Biochemist: The target is a cupin domain-containing protein from Bacteroidota.

Target sequence: MNIAKEITFNVDKPFVLPIRKTETVHIFALGLLKEQIFAKHKTQIPALLVVLQGSILFRINSEEIRLAALDTYQIPIDTEHDVTGLDEENIFMITKEKA

Starting nanobody, numbered sequentially along the chain: QVQLQESGGGLVQAGGSLRLSCAASGRTESIFAMGWFRQAPGKEREFVATINWSFNVTYYTDSVKGRFTISRDNAKNTVYLQMNSLKPDDTAVYYCAAQVYIESPDYPGGGKRYWGQGTQVTVSS

Backbone model:
């Protein structure tokens, strides 16, 4: 599987690409267009965000963090965050792992 | 179900100003962002400006920065686009858009965009 080839960008909603889901691991990729938002939420499972293409604006705890391709960010549990696409076509991957 | 109603379009001379309005109705409690797109004849619809409810942050396409201002009326579920220093290249149909939270257990940040019917802005030389 090639993630970039499998993602279809859509002006109406983020594209979610499932990669792997087990009882302890959930991995998926998101495709975001420029300005498109993966809306504010929080999770009870630690997550690693990896930017695969383009750049994103990551907002957490009143901070704004620009992440570009190959940047990573470890998302803490129970903390509200959202993601906005900054380049024309952006891809990031989320890995959630239960302890 | 969200309905969007644009108003404020019209004909204006280059260098002039217009203020667009977009009123949201229906299930507005699920809106987390609103914004504006535009489509000139023979071109694809392009992003202009957005305001994010979640962090109260605005974002603009480069060609309108410093000339256009998006704002929100918290009491009325209404967003505005103040367009100053208008140029003939700004001529387009302007569409209001709302990003609406869609409940998803596996992907809780997902959403869907709803569109208004559009309002024509024409900037003459």
């Amino acid at each position: 599987m090639n993630i970039a080839k499998e993602i279809t960008f859509n002006v109406d909603k983020p594209f979610v690409l499932p990669i792997r889901k087990t009882e302890t691991v959930h991995i998926f990729a998101l495709g975001l267009l420029k300005e498109q938002i993966f809306a504010k939420h929080k999770t009870q499972i630690p997550a690693l965000l990896v930017v695969l293409q383009g750049s994103i604006l990551f907002r957490i705890n009143s901070e704004e963090i620009r992440l570009a391709a190959l940047d990573t960010y470890q998302i803490p549990i129970d903390t509200e965050h959202d993601v906005t696409g900054l380049d024309e076509e952006n891809i990031f991957m989320i890995t959630k792992e239960k302890a | 179900q969200v309905q969007l109603q644009e108003s404020g379009g019209g004909l204006v001379q280059a260098g002039g100003s217009l203020r667009l309005s977009c009123a949201a109705s229906g299930r507005t409690e699920s809106i987390f962002a609103m914004g504006w797109f535009r489509q000139a004849p023979g071109k694809e619809r392009e992003f202009v400006a957005t305001i994010n409810w979640s962090f109260n942050v605005t974002y603009y396409t480069d060609s309108v920065k410093g000339r256009f201002t998006i704002s929100r009326d918290n009491a009325k579920n209404t967003v505005y686009l103040q367009m100053n220093s208008l140029k003939p290249d700004d001529t387009a149909v302007y569409y209001c858009a709302a990003q609406v939270y869609i409940e998803s257990p596996d992907y809780p940040g997902g959403g869907k965009r709803y569109w208004g019917q559009g309002t024509q802005v024409t900037v003459s030389s």

Structural biologist: All the structures and outcomes here are computed predictions, not laboratory measurements.

Biochemist: What comes of changing the binder's tyrosine 101 to arginine, in CDR3?

Structural biologist: A predicted gain, so this variant becomes the incumbent. The tyrosine grazes the target's Ala39, whereas the arginine grazes Lys40, and the binder's Asp106 now rests against the target's His26. Such light contacts don't clearly explain the improvement.

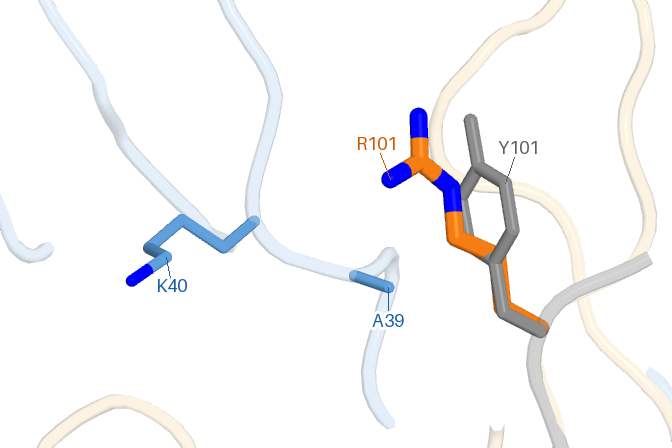
Tyrosine 101 to arginine near Ala39 and Lys40, with the old side chain gray, the new one orange and target residues blue. Throughout, dashed lines are the polar contacts of just the one model drawn; the text follows the consensus of the predictions, so the two can differ.

Biochemist: And phenylalanine 55 to tryptophan, in CDR2?

Structural biologist: That is expected to help, and it carries forward. Phenylalanine lies against the target's Lys40, Arg59 and Asp82. Tryptophan keeps those contacts, reaches Glu80 and His81, and hydrogen-bonds to Asp82. A broader ring with an NH donor seems to suit this polar patch.

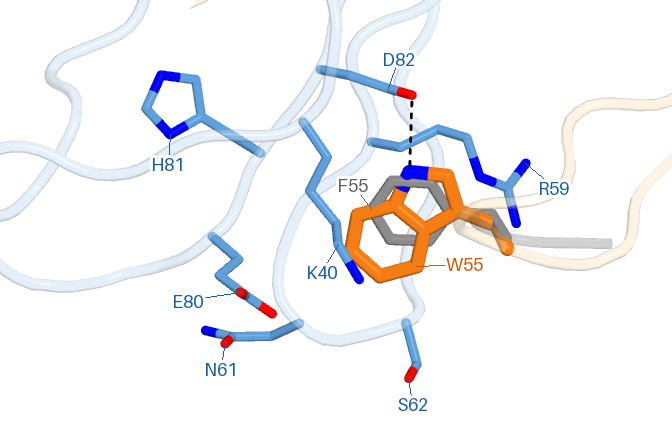
Phenylalanine 55 to tryptophan, with the target's Lys40, Arg59, Glu80, His81 and Asp82.

Biochemist: What about arginine 113 to isoleucine, in CDR3?

Structural biologist: A large predicted loss. The arginine forms a salt bridge with the target's Glu35, hydrogen-bonds to the Val11 backbone, and meets Asp12 through both packing and a backbone-to-backbone hydrogen bond. Isoleucine has no charge or side-chain donor to offer, and the variant cannot be placed reliably on the target.

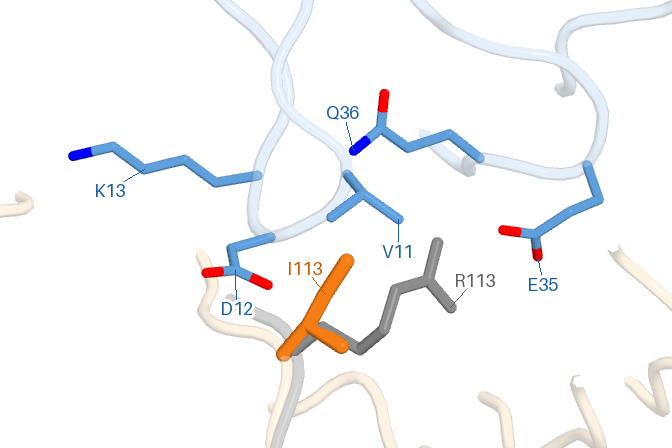
Arginine 113 to isoleucine, overlaid on the incumbent's pose, with the target's Val11, Asp12 and Glu35.

Biochemist: How does glycine 109 to valine fare, in the same loop?

Structural biologist: It is expected to hurt badly. The glycine's backbone hydrogen-bonds to that of the target's Ala39, while valine only skims Phe38 and Ala39. The binder's Pro108 picks up the target's Phe28 and Phe38, but Asp106 leaves His26. The branched side chain probably shifts the loop out of position.

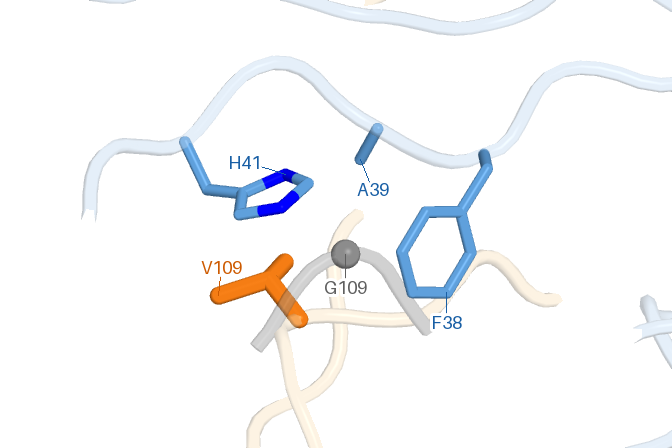
Glycine 109 to valine, beside the target's Phe38, Ala39 and His41.

Biochemist: Suppose we change arginine 113 to asparagine?

Structural biologist: The predicted loss is large, and no dependable binding arrangement emerges. Asparagine can donate hydrogen bonds, but it is neutral and probably too short to link the target's Val11 and Glu35 as arginine does.

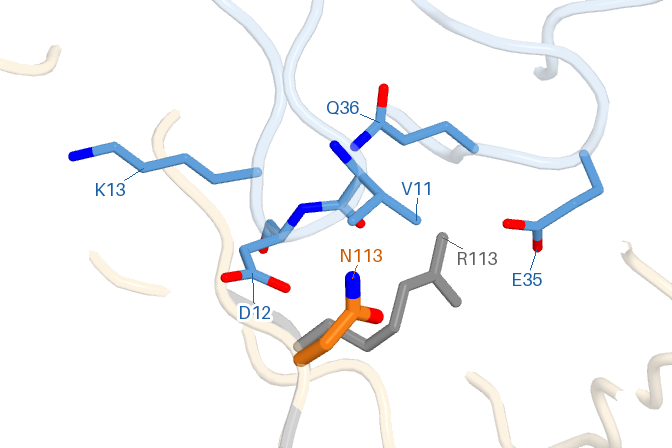
Arginine 113 to asparagine, superimposed on the incumbent's pose near the target's Val11, Asp12 and Glu35.

Biochemist: What does tyrosine 107 to histidine do in CDR3?

Structural biologist: It is expected to hurt. Tyrosine sits against Val16, His26 and Phe28 of the target, and histidine retains Val16 and Phe28 but loses His26. The smaller, more polar ring likely covers this largely hydrophobic strand surface less well.

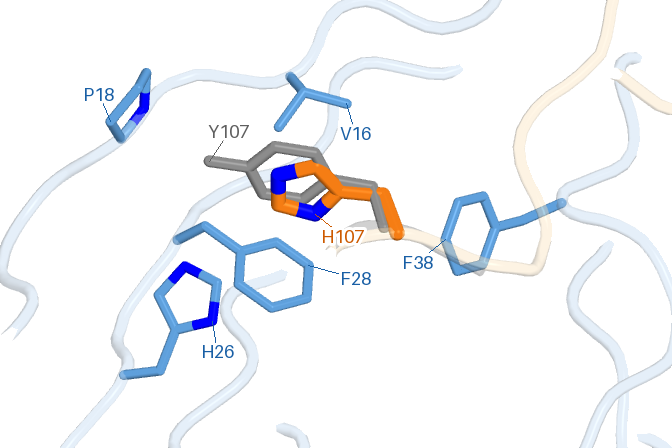
Tyrosine 107 to histidine, with the target's Val16, His26 and Phe28.

Biochemist: Next door, aspartate 106 to phenylalanine?

Structural biologist: That brings a large predicted loss. Aspartate forms a salt bridge with the target's Lys21 and touches His26. Phenylalanine merely leans on Lys21, which suggests that a hydrophobic contact is a poor substitute for the charge pair.

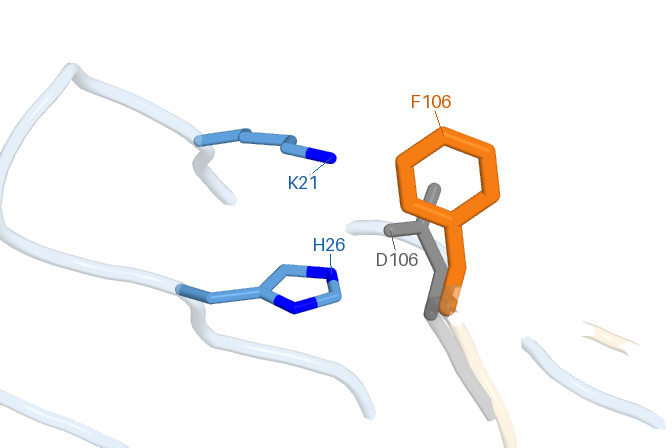
Aspartate 106 to phenylalanine, facing the target's Lys21 and His26.

Biochemist: And glycine 111 to aspartate, also in CDR3?

Structural biologist: It is expected to hurt severely, leaving the binder's placement uncertain. Glycine only brushes the target's Asp12, Lys13 and Pro14, so lost contacts explain little. The loop may need glycine's small size or flexibility, and a negative charge near Asp12 could add to the cost.

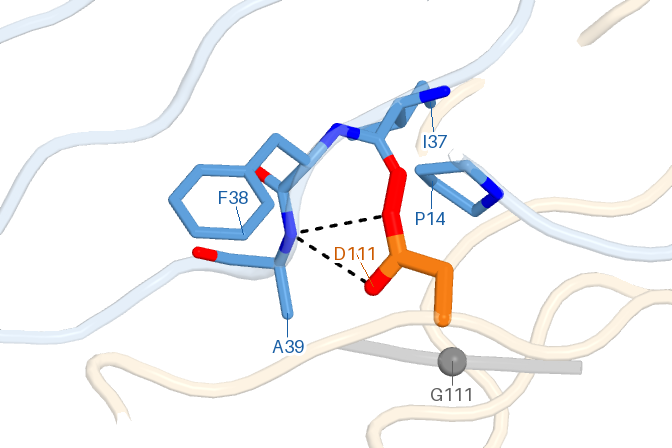
Glycine 111 to aspartate, with the target's Pro14, Ile37, Phe38 and Ala39.

Biochemist: How about arginine 113 to lysine?

Structural biologist: Another large predicted loss, again without a trustworthy model of the complex. Lysine keeps the positive charge, so charge alone appears insufficient. Arginine's flat guanidinium group donates hydrogen bonds in several directions, which may let it engage the target's Glu35 and Val11 backbone together.

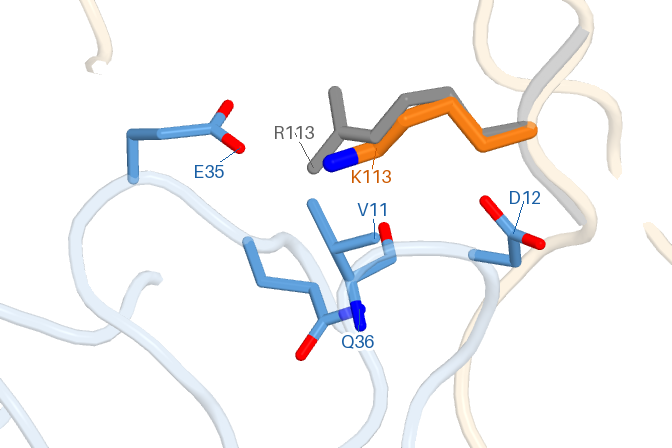
Arginine 113 to lysine, laid over the incumbent's pose, with the target's Val11, Asp12 and Glu35.

Biochemist: In CDR2, what follows from the binder's tyrosine 59 to arginine?

Structural biologist: A predicted loss. Tyrosine makes only glancing contact with the target's Lys34 and Leu86. Arginine lies against Leu57 and forms a salt bridge with Glu35, but the binder's Arg113 and Gln99 lose their bonds to that glutamate's side chain. Gln99 turns to the Glu35 backbone and Ile37, while the binder's Asn52 slips off Ile37. The new arginine seems to compete for a partner that is already well served.

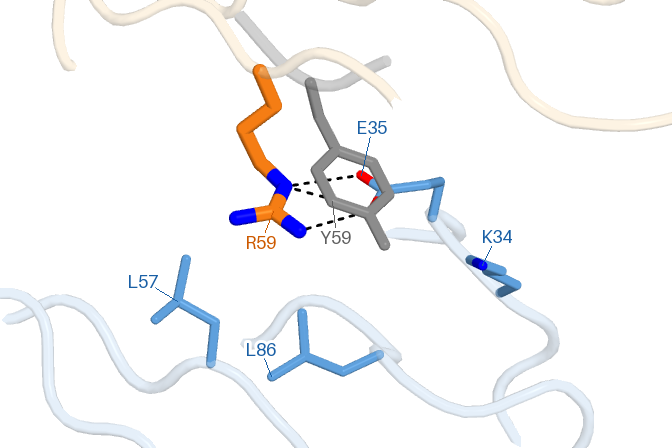
Tyrosine 59 to arginine, with the target's Lys34, Glu35, Leu57 and Leu86.

Biochemist: What happens with arginine 101 to glycine?

Structural biologist: That is expected to hurt greatly, and no convincing complex is modelled. In the current incumbent, Arg101 hydrogen-bonds to the backbone of the target's Lys40. Glycine removes the side chain and may also loosen CDR3.

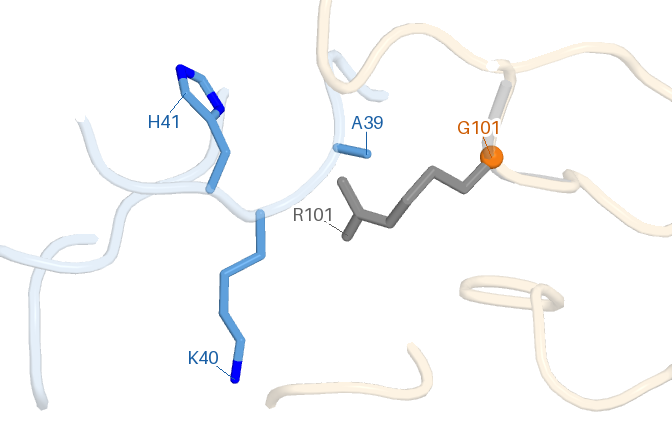
Arginine 101 to glycine, near the target's Ala39, Lys40 and His41.

Biochemist: Over in CDR1, phenylalanine 32 to isoleucine?

Structural biologist: The result is a predicted loss. Both residues touch the target's Ile37 and Ala39, and the binder's Gln99 even adds a hydrogen bond to the Glu35 backbone. The contacts don't account for the outcome, though a flat ring may fit this surface more snugly.

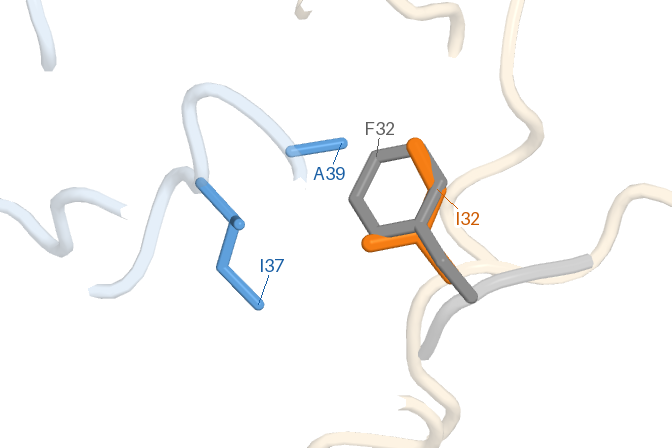
Phenylalanine 32 to isoleucine, against the target's Ile37 and Ala39.

Biochemist: Then what of glycine 109 to alanine?

Structural biologist: It is expected to hurt heavily. The backbone hydrogen bond with the target's Ala39 disappears, and alanine makes no lasting contact. As with valine, the binder's Pro108 gains the target's Phe38 while Asp106 loses His26. Even a methyl group seems incompatible with the loop's close approach.

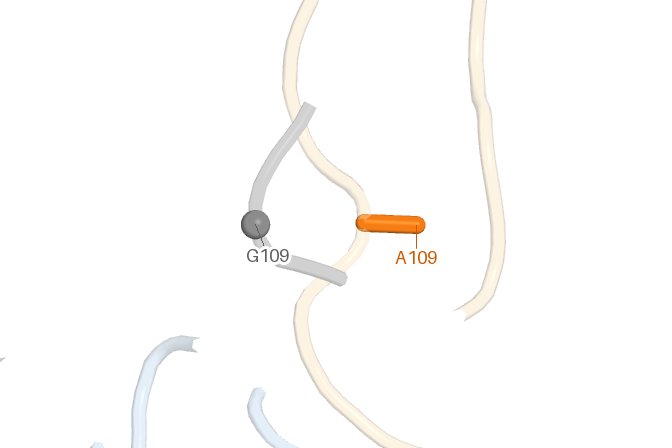
Glycine 109 to alanine, with the incumbent laid onto the variant's pose and no target residue close enough to draw.

Biochemist: And glycine 111 to phenylalanine?

Structural biologist: A large predicted loss, with the binder's position unresolved. The glycine's light touch on the target's Asp12, Lys13 and Pro14 is little to lose. Since acidic and aromatic replacements both fare poorly, limited room or backbone geometry is a likelier cause than charge.

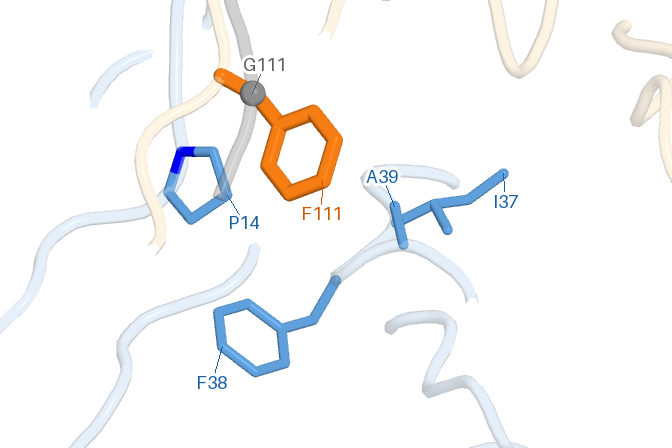
Glycine 111 to phenylalanine, overlaid on the incumbent's pose beside the target's Pro14, Ile37, Phe38 and Ala39.

Biochemist: Where does the binder's tyrosine 59 to glutamine leave us?

Structural biologist: Essentially no change is predicted, so the incumbent stays. Like tyrosine, glutamine skims the target's Lys34 and Leu86, and it also brushes Glu35, Thr84 and Gly85. The binder's Trp55 loses its hydrogen bond to Asp82 without evident net cost. This position seems to tolerate a neutral residue that leaves the bonds to Glu35 alone.

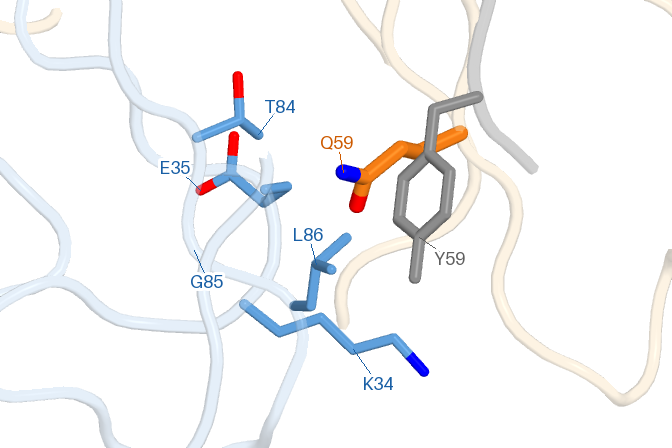
Tyrosine 59 to glutamine, with the target's Lys34, Glu35, Thr84, Gly85 and Leu86.

Biochemist: What about arginine 113 to tyrosine?

Structural biologist: It is expected to hurt, though less than the other replacements here. Tyrosine preserves the backbone bond and packing with the target's Asp12 and reaches Gln36, but gives up the Glu35 salt bridge and the Val11 hydrogen bond. The binder's Gln99 loses its Glu35 bond while settling against Ile37, and Trp115 leaves Val11. New hydrogen bonds from the binder's Tyr59 to the target's Arg59 and Glu64 apparently don't compensate. The ring may fill arginine's space without supplying its polar links.

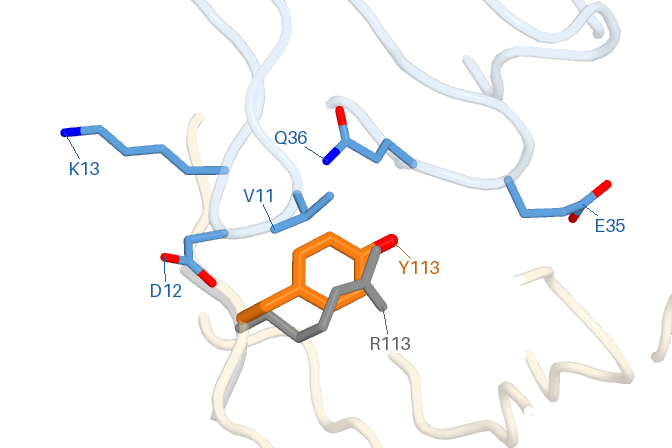
Arginine 113 to tyrosine, with the target's Val11, Asp12, Glu35 and Gln36.

Biochemist: How does glutamine 99 to isoleucine do, in CDR3?

Structural biologist: The predicted loss is large, and the model offers no firm placement. Glutamine hydrogen-bonds to the target's Glu35 and to the backbone of Ile37. Isoleucine's side chain can do neither, and probably leaves those polar groups without a partner.

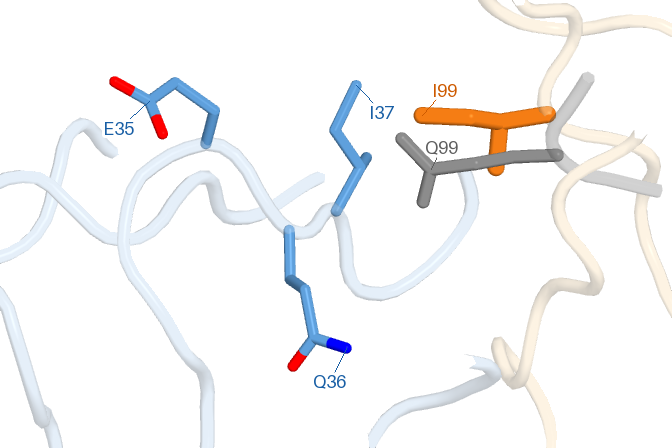
Glutamine 99 to isoleucine, with the target's Glu35, Gln36 and Ile37.

Biochemist: And glycine 110 to leucine, in that same loop?

Structural biologist: That is expected to help, making this variant the incumbent. Glycine just grazes the target's Phe38, whereas leucine nestles against Lys13, Pro14 and Val16. The binder's Tyr107 also gains Phe38, and Gln99 adds a bond to the Glu35 backbone. Unlike its glycine neighbours, this position appears to face a nonpolar surface with room for a side chain.

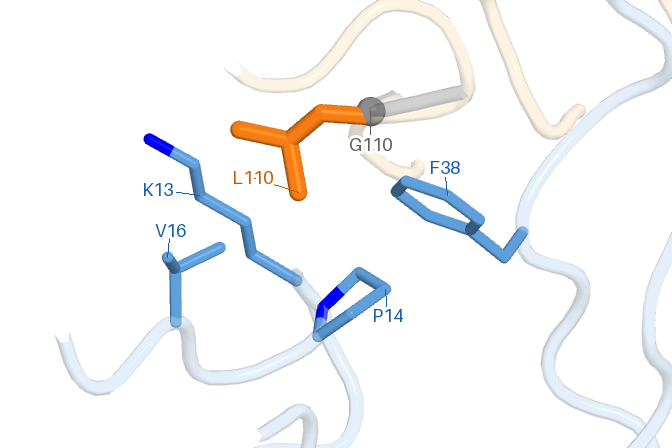
Glycine 110 to leucine, with the target's Lys13, Pro14, Val16 and Phe38.

Biochemist: Which design comes out best overall?

Structural biologist: The one combining tyrosine 101 to arginine, phenylalanine 55 to tryptophan and glycine 110 to leucine. It shows a large predicted gain over the start, and its interface is modelled with confidence.

Its sequence is: QVQLQESGGGLVQAGGSLRLSCAASGRTESIFAMGWFRQAPGKEREFVATINWSWNVTYYTDSVKGRFTISRDNAKNTVYLQMNSLKPDDTAVYYCAAQVRIESPDYPGLGKRYWGQGTQVTVSS

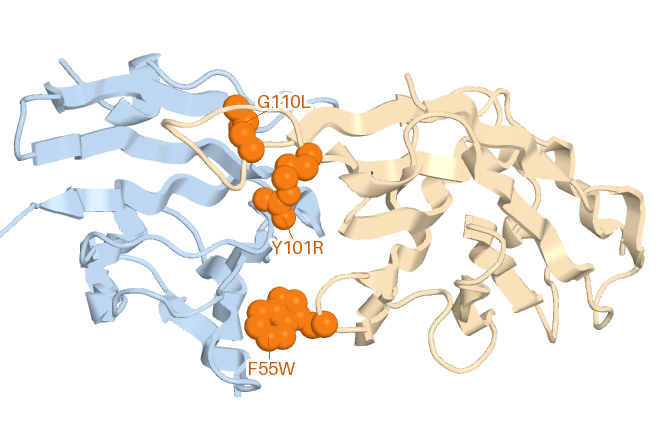
The final complex, with the target pale blue, the binder pale orange and the side chains that differ from the start as orange spheres.

Biochemist: So what does this target want from a binder?

Structural biologist: The predictions favor an interface carried mainly by CDR3. Its polar anchors are arginine at 113 for the target's Glu35, Val11 and Asp12, glutamine at 99 for Glu35 and the Ile37 backbone, aspartate at 106 for Lys21, and arginine at 101 for the Lys40 backbone. Tyrosine at 107 and leucine at 110 cover the nonpolar surface around the target's Val16.

Outside that loop, they favor tryptophan at 55, spreading from the target's Lys40 to Asp82, and phenylalanine at 32, over Ile37 and Ala39. The framework's Phe37, Phe47 and Trp115 also make contacts around the target's Val11 and Glu35, though no variant tests them.

The predictions argue against adding side chains at the binder's Gly109 or Gly111, shrinking the rings at 32 and 107, or trading polar anchors for hydrophobic residues. Even lysine is a poor stand-in at 113. At 59, they favor a neutral residue such as tyrosine or glutamine over an arginine that competes for the target's Glu35.